Biochemist: A loop glutamate on the target, 7,8-dihydroneopterin aldolase, meets both an arginine and a lysine of this nanobody.

The target sequence: MPSSAPRSTPDRITVHGLTGHGYHGVYPPEREHGQTFRVDAVLELDTAPAAAGDDLTLTVHYGELAQQLHALLVGEPVDLLETLAQRLADCCLAYPVVDAVEITVHKPEVDLGVPADDVTVAIRRERQ

The starting nanobody: QVQLVESGGGLVQPGGSLRLSCAASGFTFSRAFMTWVRQAPGKGPEWIATIFPNDFALYDDSTKGRFTISRDNAKNTLYLQMTSLKPEDTALYYCAKVRLPPEPYLIDDIDYRGPGTQVTVSS

A model of the two together, with the target as the first chain:
């Protein structure tokens, strides 16, 4: 009989506050002048195999990941934060060891026509 | 209209060097992922290197250390500096604009490519 164990909270690797000057958005001033975007990426994986063997190939090279995410922020623009968030998630899920990712994209310079500090889009994506 | 035009190919002896250029237009060059791909007669295309909008670069292991990808955003030009050339480097070399990370190294995701420039390494 297989035993039933409670689910545990997955291990996580987090890239906090990654920033870039990007041109994402639908409005002409956003496309012409750009603005700062900030990203948090929370990767869910099992870190035990990498730790057992001290083996970089069984985890995420977060330096390389940060370069890839930053390139998306400063690269070709998209209209929606939802699209940007999805592309950032796809980058993270390209690492086979990553089971799921939570992406939060911040737009702290947004002008909504009313007072606000930030607009964010947060998504969760799981490996299919 | 996206255009990519490669140049700088030619005949070179083994051990020689060559620099390929790719003139780009029709898109914001500095914001694009740009790639070099080669194809030898009778073989499938082979990815060489990709340079990112933030100038981070990835290389295929077989040419790493011999080939260097770079770009000049002021001139909208992509480069491939090749050194220590071997007969097996003989191929048609293409520059390409690729669509998305994390797959800038996957040649199946090429969005646009140029007509290529021939490199022949022979005695």
């Amino acid at each position: 009989m297989p035993s039933s164990a409670p689910r545990s909270t997955p291990d996580r690797i987090t890239v906090h506050g990654l920033t870039g000057h990007g041109y994402h958005g639908v409005y002409p001033p956003e496309r012409e002048h750009g603005q700062t975007f900030r990203v948090d990426a929370v990767l869910e994986l099992d870190t035990a195999p990498a730790a057992a063997g001290d083996d970089l190939t069984l985890t995420v090279h977060y330096g390389e990941l940060a370069q890839q995410l930053h390139a998306l922020l400063v690269g070709e623009p998209v209209d929606l934060l939802e699209t940007l968030a999805q592309r950032l998630a796809d980058c993270c899920l390209a690492y086979p060891v990553v089971d799921a990712v939570e992406i939060t994209v911040h737009k702290p310079e947004v002008d909504l026509g009313v007072p606000a500090d930030d607009v964010t889009v947060a998504i969760r994506r799981e490996r299919q | 209209q996206v255009q990519l035009v490669e140049s700088g190919g030619g005949l070179v002896q083994p051990g020689g060097s060559l620099r390929l250029s790719c003139a780009a237009s029709g898109f914001t060059f500095s914001r694009a992922f740009m790639t070099w791909v080669r194809q030898a007669p009778g073989k499938g295309p082979e990815w060489i290197a990709t340079i990112f909008p933030n100038d981070f670069a990835l290389y295929d292991d077989s040419t790493k250390g011999r080939f260097t990808i770079s770009r000049d955003n002021a001139k909208n030009t992509l480069y491939l500096q090749m050194t220590s050339l071997k007969p097996e480097d003989t191929a048609l070399y293409y520059c390409a604009k690729v669509r998305l990370p994390p797959e800038p190294y996957l040649i199946d995701d090429i969005d646009y490519r140029g007509p290529g420039t021939q490199v022949t390494v022979s005695s």

How do they fit together?

Structural biologist: That is Glu76, numbering each chain sequentially rather than by an antibody scheme. The nanobody's CDR1 and CDR3 meet it, while CDR2 lies along the preceding helix. Every structure and outcome here is a computed view of the interface, not a measurement.

Biochemist: Our reference is the best design so far, initially the start. What do Arg31Leu, Phe52Ile, Pro53Leu and Lys97Leu do to it?

Structural biologist: Predicted affinity decreases sharply. In the reference, Arg31 lies against target Tyr23, Gly75 and Glu76, and Lys97 forms a salt bridge with Glu76. Losing both positive charges may matter, but the variant cannot be placed reliably, and no mutation is isolated.

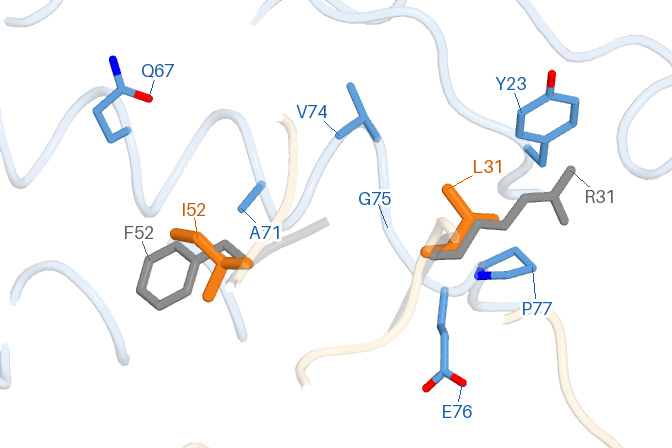
Arg31Leu and Phe52Ile overlaid on the earlier pose near target Tyr23, Ala71 and Glu76, with old side chains gray, new ones orange and target residues blue. Only one of the repeated predictions is pictured each time, with dashes for its possible hydrogen bonds; the text counts only contacts that most of the models share.

Biochemist: What about Phe52Thr, Pro53Tyr, Phe56Thr and Leu100Gln?

Structural biologist: That variant comes out far behind in the prediction, its position uncertain. The original phenylalanines cover target Glu64, Gln67, Gln68 and Ala71, and Leu100 rests on target Arg87. Smaller or more polar replacements plausibly sacrifice that packing.

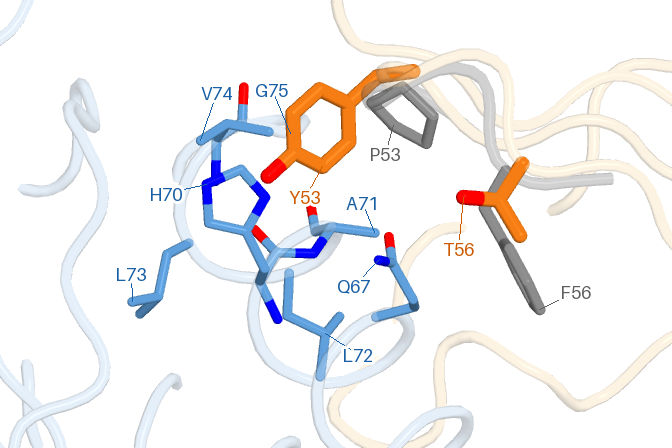
Pro53Tyr and Phe56Thr overlaid on the earlier pose, beside target Gln67, Ala71 and Gly75.

Biochemist: And Leu58Gln alone?

Structural biologist: It is expected to help. The leucine has no consistent partner, whereas glutamine's amide hydrogen-bonds to target Gln68, a likely source of the gain. This becomes the reference.

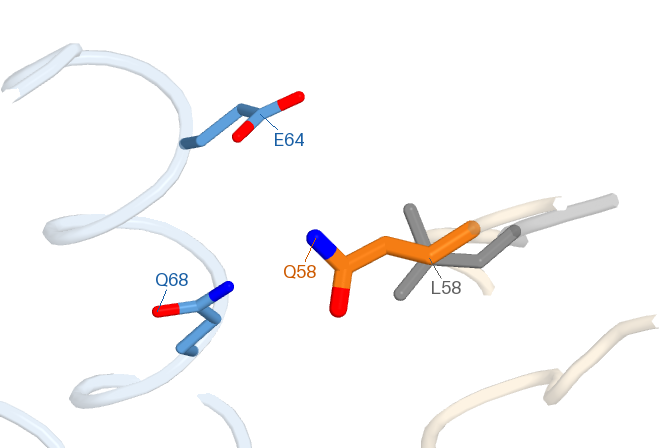
Leu58Gln with target Glu64 and Gln68.

Biochemist: How does Pro53Arg fare?

Structural biologist: It is predicted to bind far worse. Pro53 nestles against target Ala71 and Gly75. The variant has no dependable placement, but a long, charged side chain probably fits poorly where a compact ring sits.

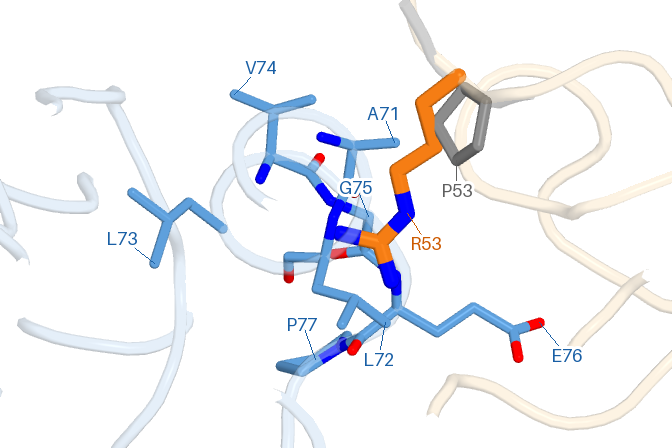
Pro53Arg overlaid on the earlier pose, near target Ala71, Val74 and Gly75.

Biochemist: What happens with Phe33Gly?

Structural biologist: The modelled interaction gets much weaker, and no clear binding mode emerges. The ring covers target Ala71 and Leu72, so removing it presumably leaves that hydrophobic patch bare.

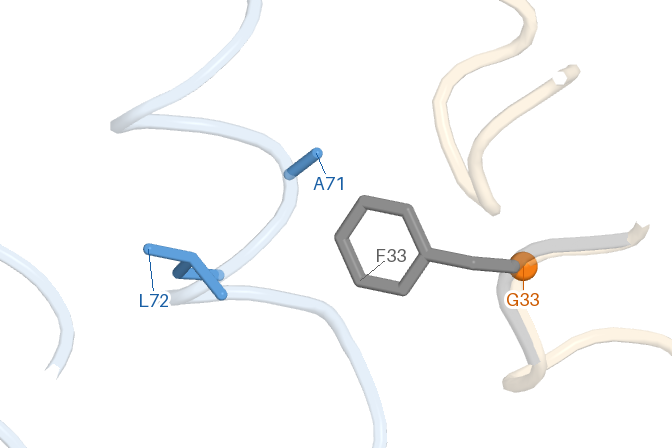
Phe33Gly overlaid on the earlier pose, with target Ala71 and Leu72.

Biochemist: Suppose a step combines Ala32Ser, Gln58Leu, Val98Ser and Glu103Gly.

Structural biologist: Together they are expected to hurt. Position 58 trades its hydrogen bond to target Gln68 for packing against Glu64. That may contribute, though the other mutations, with little or no target contact, could act indirectly.

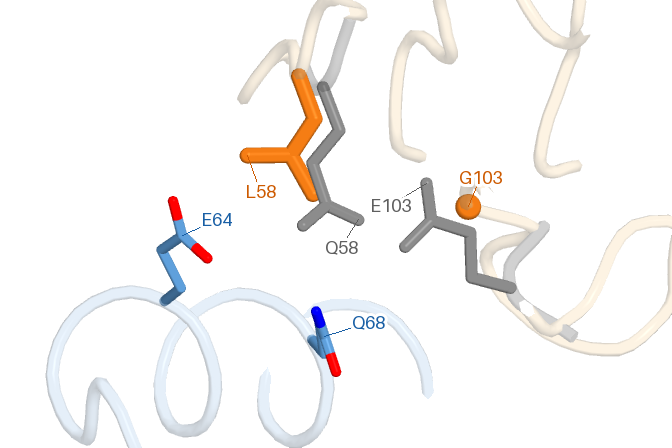
Gln58Leu and Glu103Gly, with target Glu64 and Gln68.

Biochemist: And Phe52Leu, Gln58Leu, Pro102Val and Tyr105His?

Structural biologist: Predicted affinity increases, and all four enter the reference. Leu52 keeps the contacts with target Gln68 and Ala71, while Leu58 leans on Gln68 without the hydrogen bond. Val102 newly reaches target Cys91 and Ala94, and His105 grazes Ala94. The nanobody's Pro101 also gains a backbone hydrogen bond to target Gln68 and contact with Leu72. Better CDR3 packing is plausible, but no single mutation can take the credit.

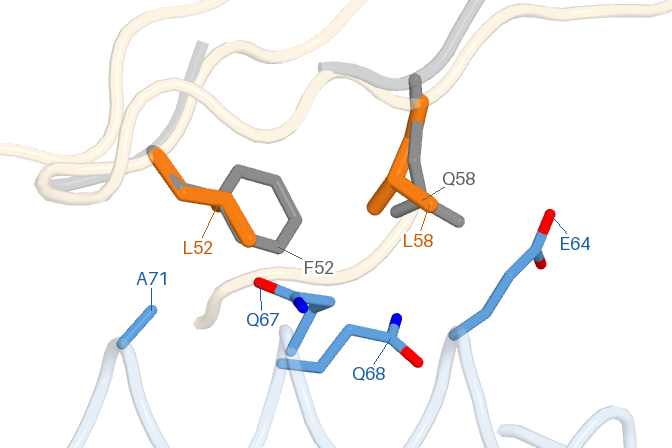
Phe52Leu and Gln58Leu beside target Glu64, Gln67, Gln68 and Ala71.

Biochemist: Where do Ala32Tyr, Asn54Ser, Leu58Asn and Pro101Ile leave it?

Structural biologist: Far behind in the prediction. The reference's Asn54 hydrogen-bonds to target Gln67 and His70, and its Pro101 sits against Gln68 and Leu72. Both spots change, and without a trustworthy pose the cause stays open.

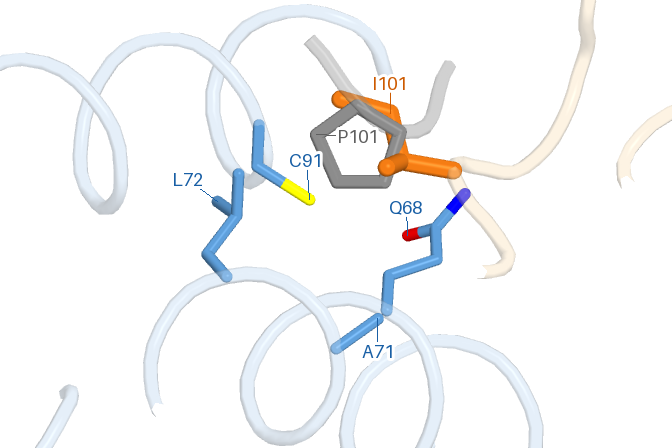
Pro101Ile with target Gln68, Ala71, Leu72 and Cys91.

Biochemist: What does Pro101Asn do by itself?

Structural biologist: The modelled interaction gets weaker. Asparagine keeps none of proline's contacts, suggesting that the rigid, nonpolar ring suits this spot. The nanobody's Leu58 also loses target Gln68, and its Val102 exchanges target Ala94 for Asp90.

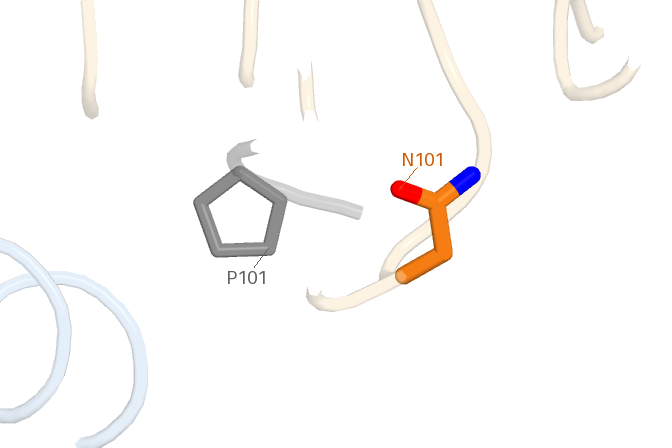
Pro101Asn, with the old binder overlaid on the new pose and no target residue close enough to draw.

Biochemist: And Val98Thr?

Structural biologist: Predicted affinity decreases. Neither side chain steadily touches the target, so the effect seems indirect. The nanobody's Pro101 gains contact with target Cys91 but loses its backbone hydrogen bond to Gln68, perhaps through a shift in CDR3.

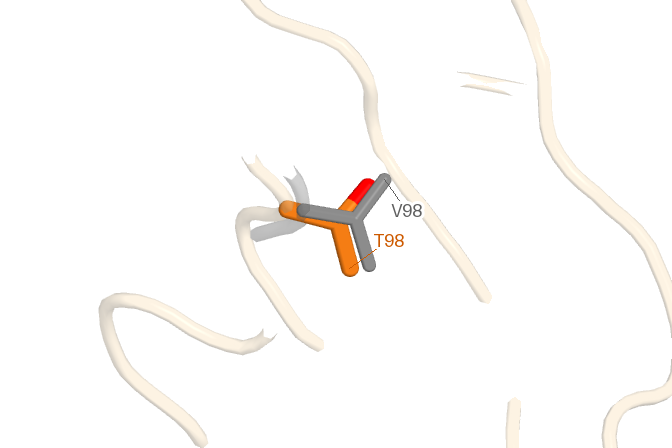
Val98Thr, with no target residue near enough to show.

Biochemist: How about Ala32Ser, Phe33Tyr, Leu52Met and Asn54Glu?

Structural biologist: This set is expected to hurt badly. It alters the packing on target Gln68, Ala71 and Leu72 and replaces the hydrogen-bond partner of Gln67 and His70. The resulting geometry is too uncertain to assign blame.

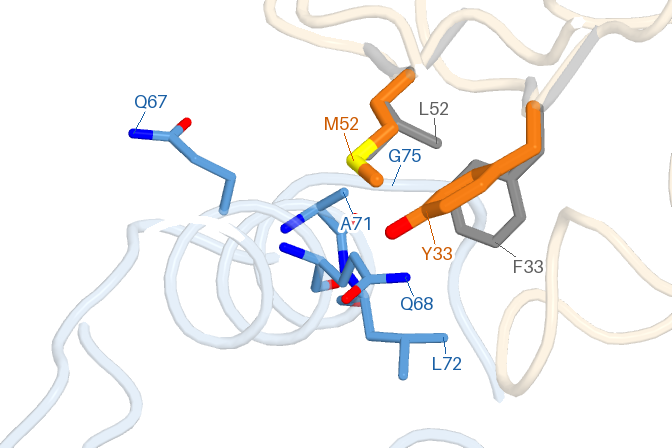
Leu52Met and Phe33Tyr overlaid on the earlier pose, near target Gln68, Ala71 and Leu72.

Biochemist: What comes of Phe56Thr, Leu100Trp, Val102Tyr and His105Val?

Structural biologist: The variant is predicted to bind much worse. Thr56 hydrogen-bonds to target Gln67 but gives up Glu64. Trp100 still meets target Arg87 and Asp90, and Tyr102 spans Asp90, Cys91 and Ala94. However, the nanobody's Pro101 loses its hold on target Gln68, so the bulky rings may displace the loop.

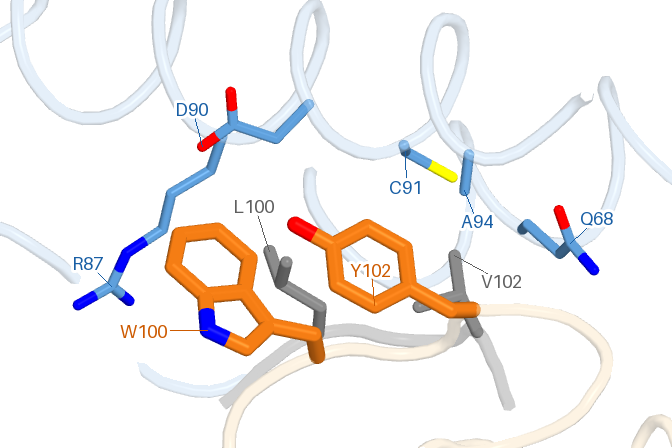
Val102Tyr and Leu100Trp with target Arg87, Asp90, Cys91 and Ala94.

Biochemist: What does Leu58Gln do in the current reference?

Structural biologist: It comes out ahead in the prediction and is carried forward. The hydrogen bond from position 58 to target Gln68 returns, apparently suiting that polar partner better than packing alone. Meanwhile, the nanobody's Pro101 gains target Cys91 but loses Leu72 and its backbone bond to Gln68.

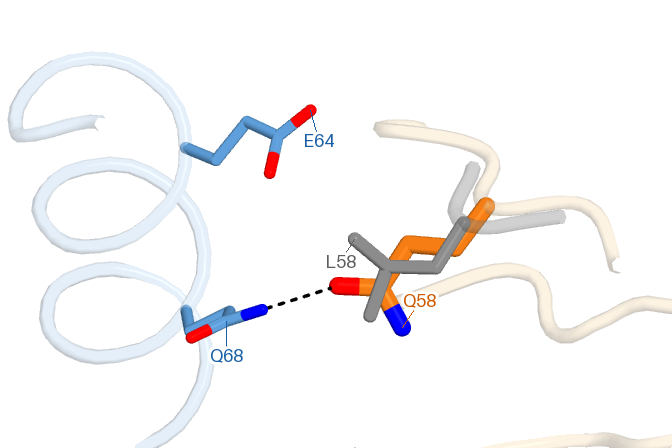
Leu58Gln beside target Glu64 and Gln68.

Biochemist: And Arg31Met, Pro53Ile, Asn54His and Gln58Ser?

Structural biologist: Predicted affinity decreases steeply. Met31 retains arginine's contacts, though not its charge, and Ile53 shifts from target Gly75 to Ala71 and Val74. His54 and Ser58 lose the hydrogen bonds to target Gln67, His70 and Gln68, which together may explain part of the drop.

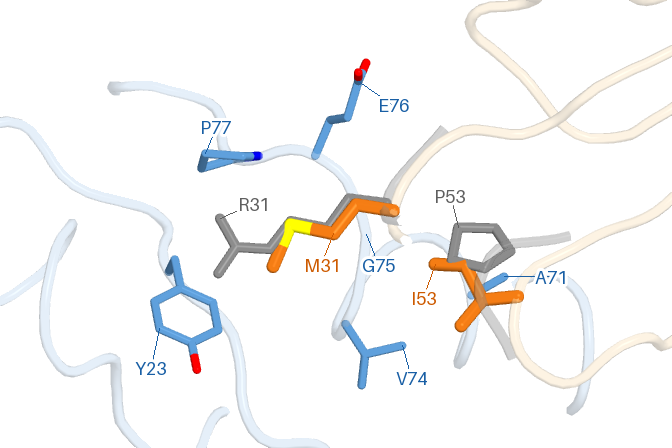
Arg31Met and Pro53Ile with target Tyr23, Ala71, Val74, Gly75 and Glu76.

Biochemist: What about Phe27Lys, Ala32Tyr, Phe33Ile and Asn54Glu?

Structural biologist: Predicted affinity is essentially unchanged, so the reference stays. Ile33 only brushes target Leu72, Glu54 swaps hydrogen bonds for contact with target Val74, and the nanobody's Arg31 loses its backbone bond to Glu76. New packing may compensate: Tyr32 meets target Glu76, and the nanobody's Pro53 reaches target Ala71 and Val74.

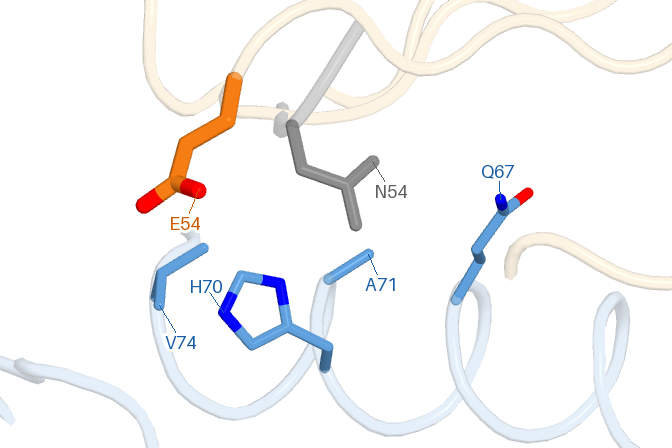
Asn54Glu with target Gln67, His70, Ala71 and Val74.

Biochemist: Which design leads overall?

Structural biologist: The one carrying Phe52Leu, Leu58Gln, Pro102Val and Tyr105His. It is predicted to bind far better than the start, with a confidently modelled interface.

Its sequence: QVQLVESGGGLVQPGGSLRLSCAASGFTFSRAFMTWVRQAPGKGPEWIATILPNDFAQYDDSTKGRFTISRDNAKNTLYLQMTSLKPEDTALYYCAKVRLPVEPHLIDDIDYRGPGTQVTVSS

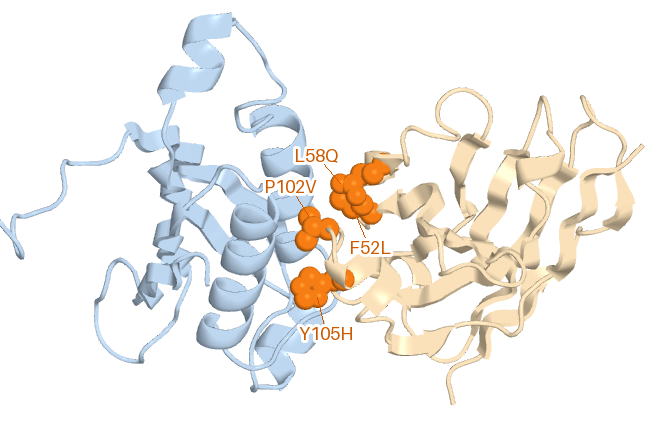
The final complex, with the target pale blue, the binder pale orange and side chains that differ from the start as orange spheres.

Biochemist: So what does this target want from a binder?

Structural biologist: The predictions favor nonpolar cover around target Ala71, Leu72 and Gly75, supplied by the nanobody's Phe33, Leu52 and compact Pro53, with Phe56 further along the helix. The clearest polar preference is for the binder's Gln58, hydrogen-bonded to target Gln68. Its Asn54 bonds to target Gln67 and His70, although Asn54 and Phe33 are replaceable in one combination.

The binder's positively charged Arg31 and Lys97 accompany target Glu76, though neither is varied alone. In CDR3, the predictions favor Val98, Pro101 and, less certainly, modest hydrophobic side chains at 100 and 102, facing the target helix from Arg87 to Ala94. They argue against glycine at binder position 33, arginine at 53, threonine at 98 and asparagine at 101. Threonine at 56 and large aromatics at 100 and 102 also look unfavorable, but that evidence comes only from combined mutations.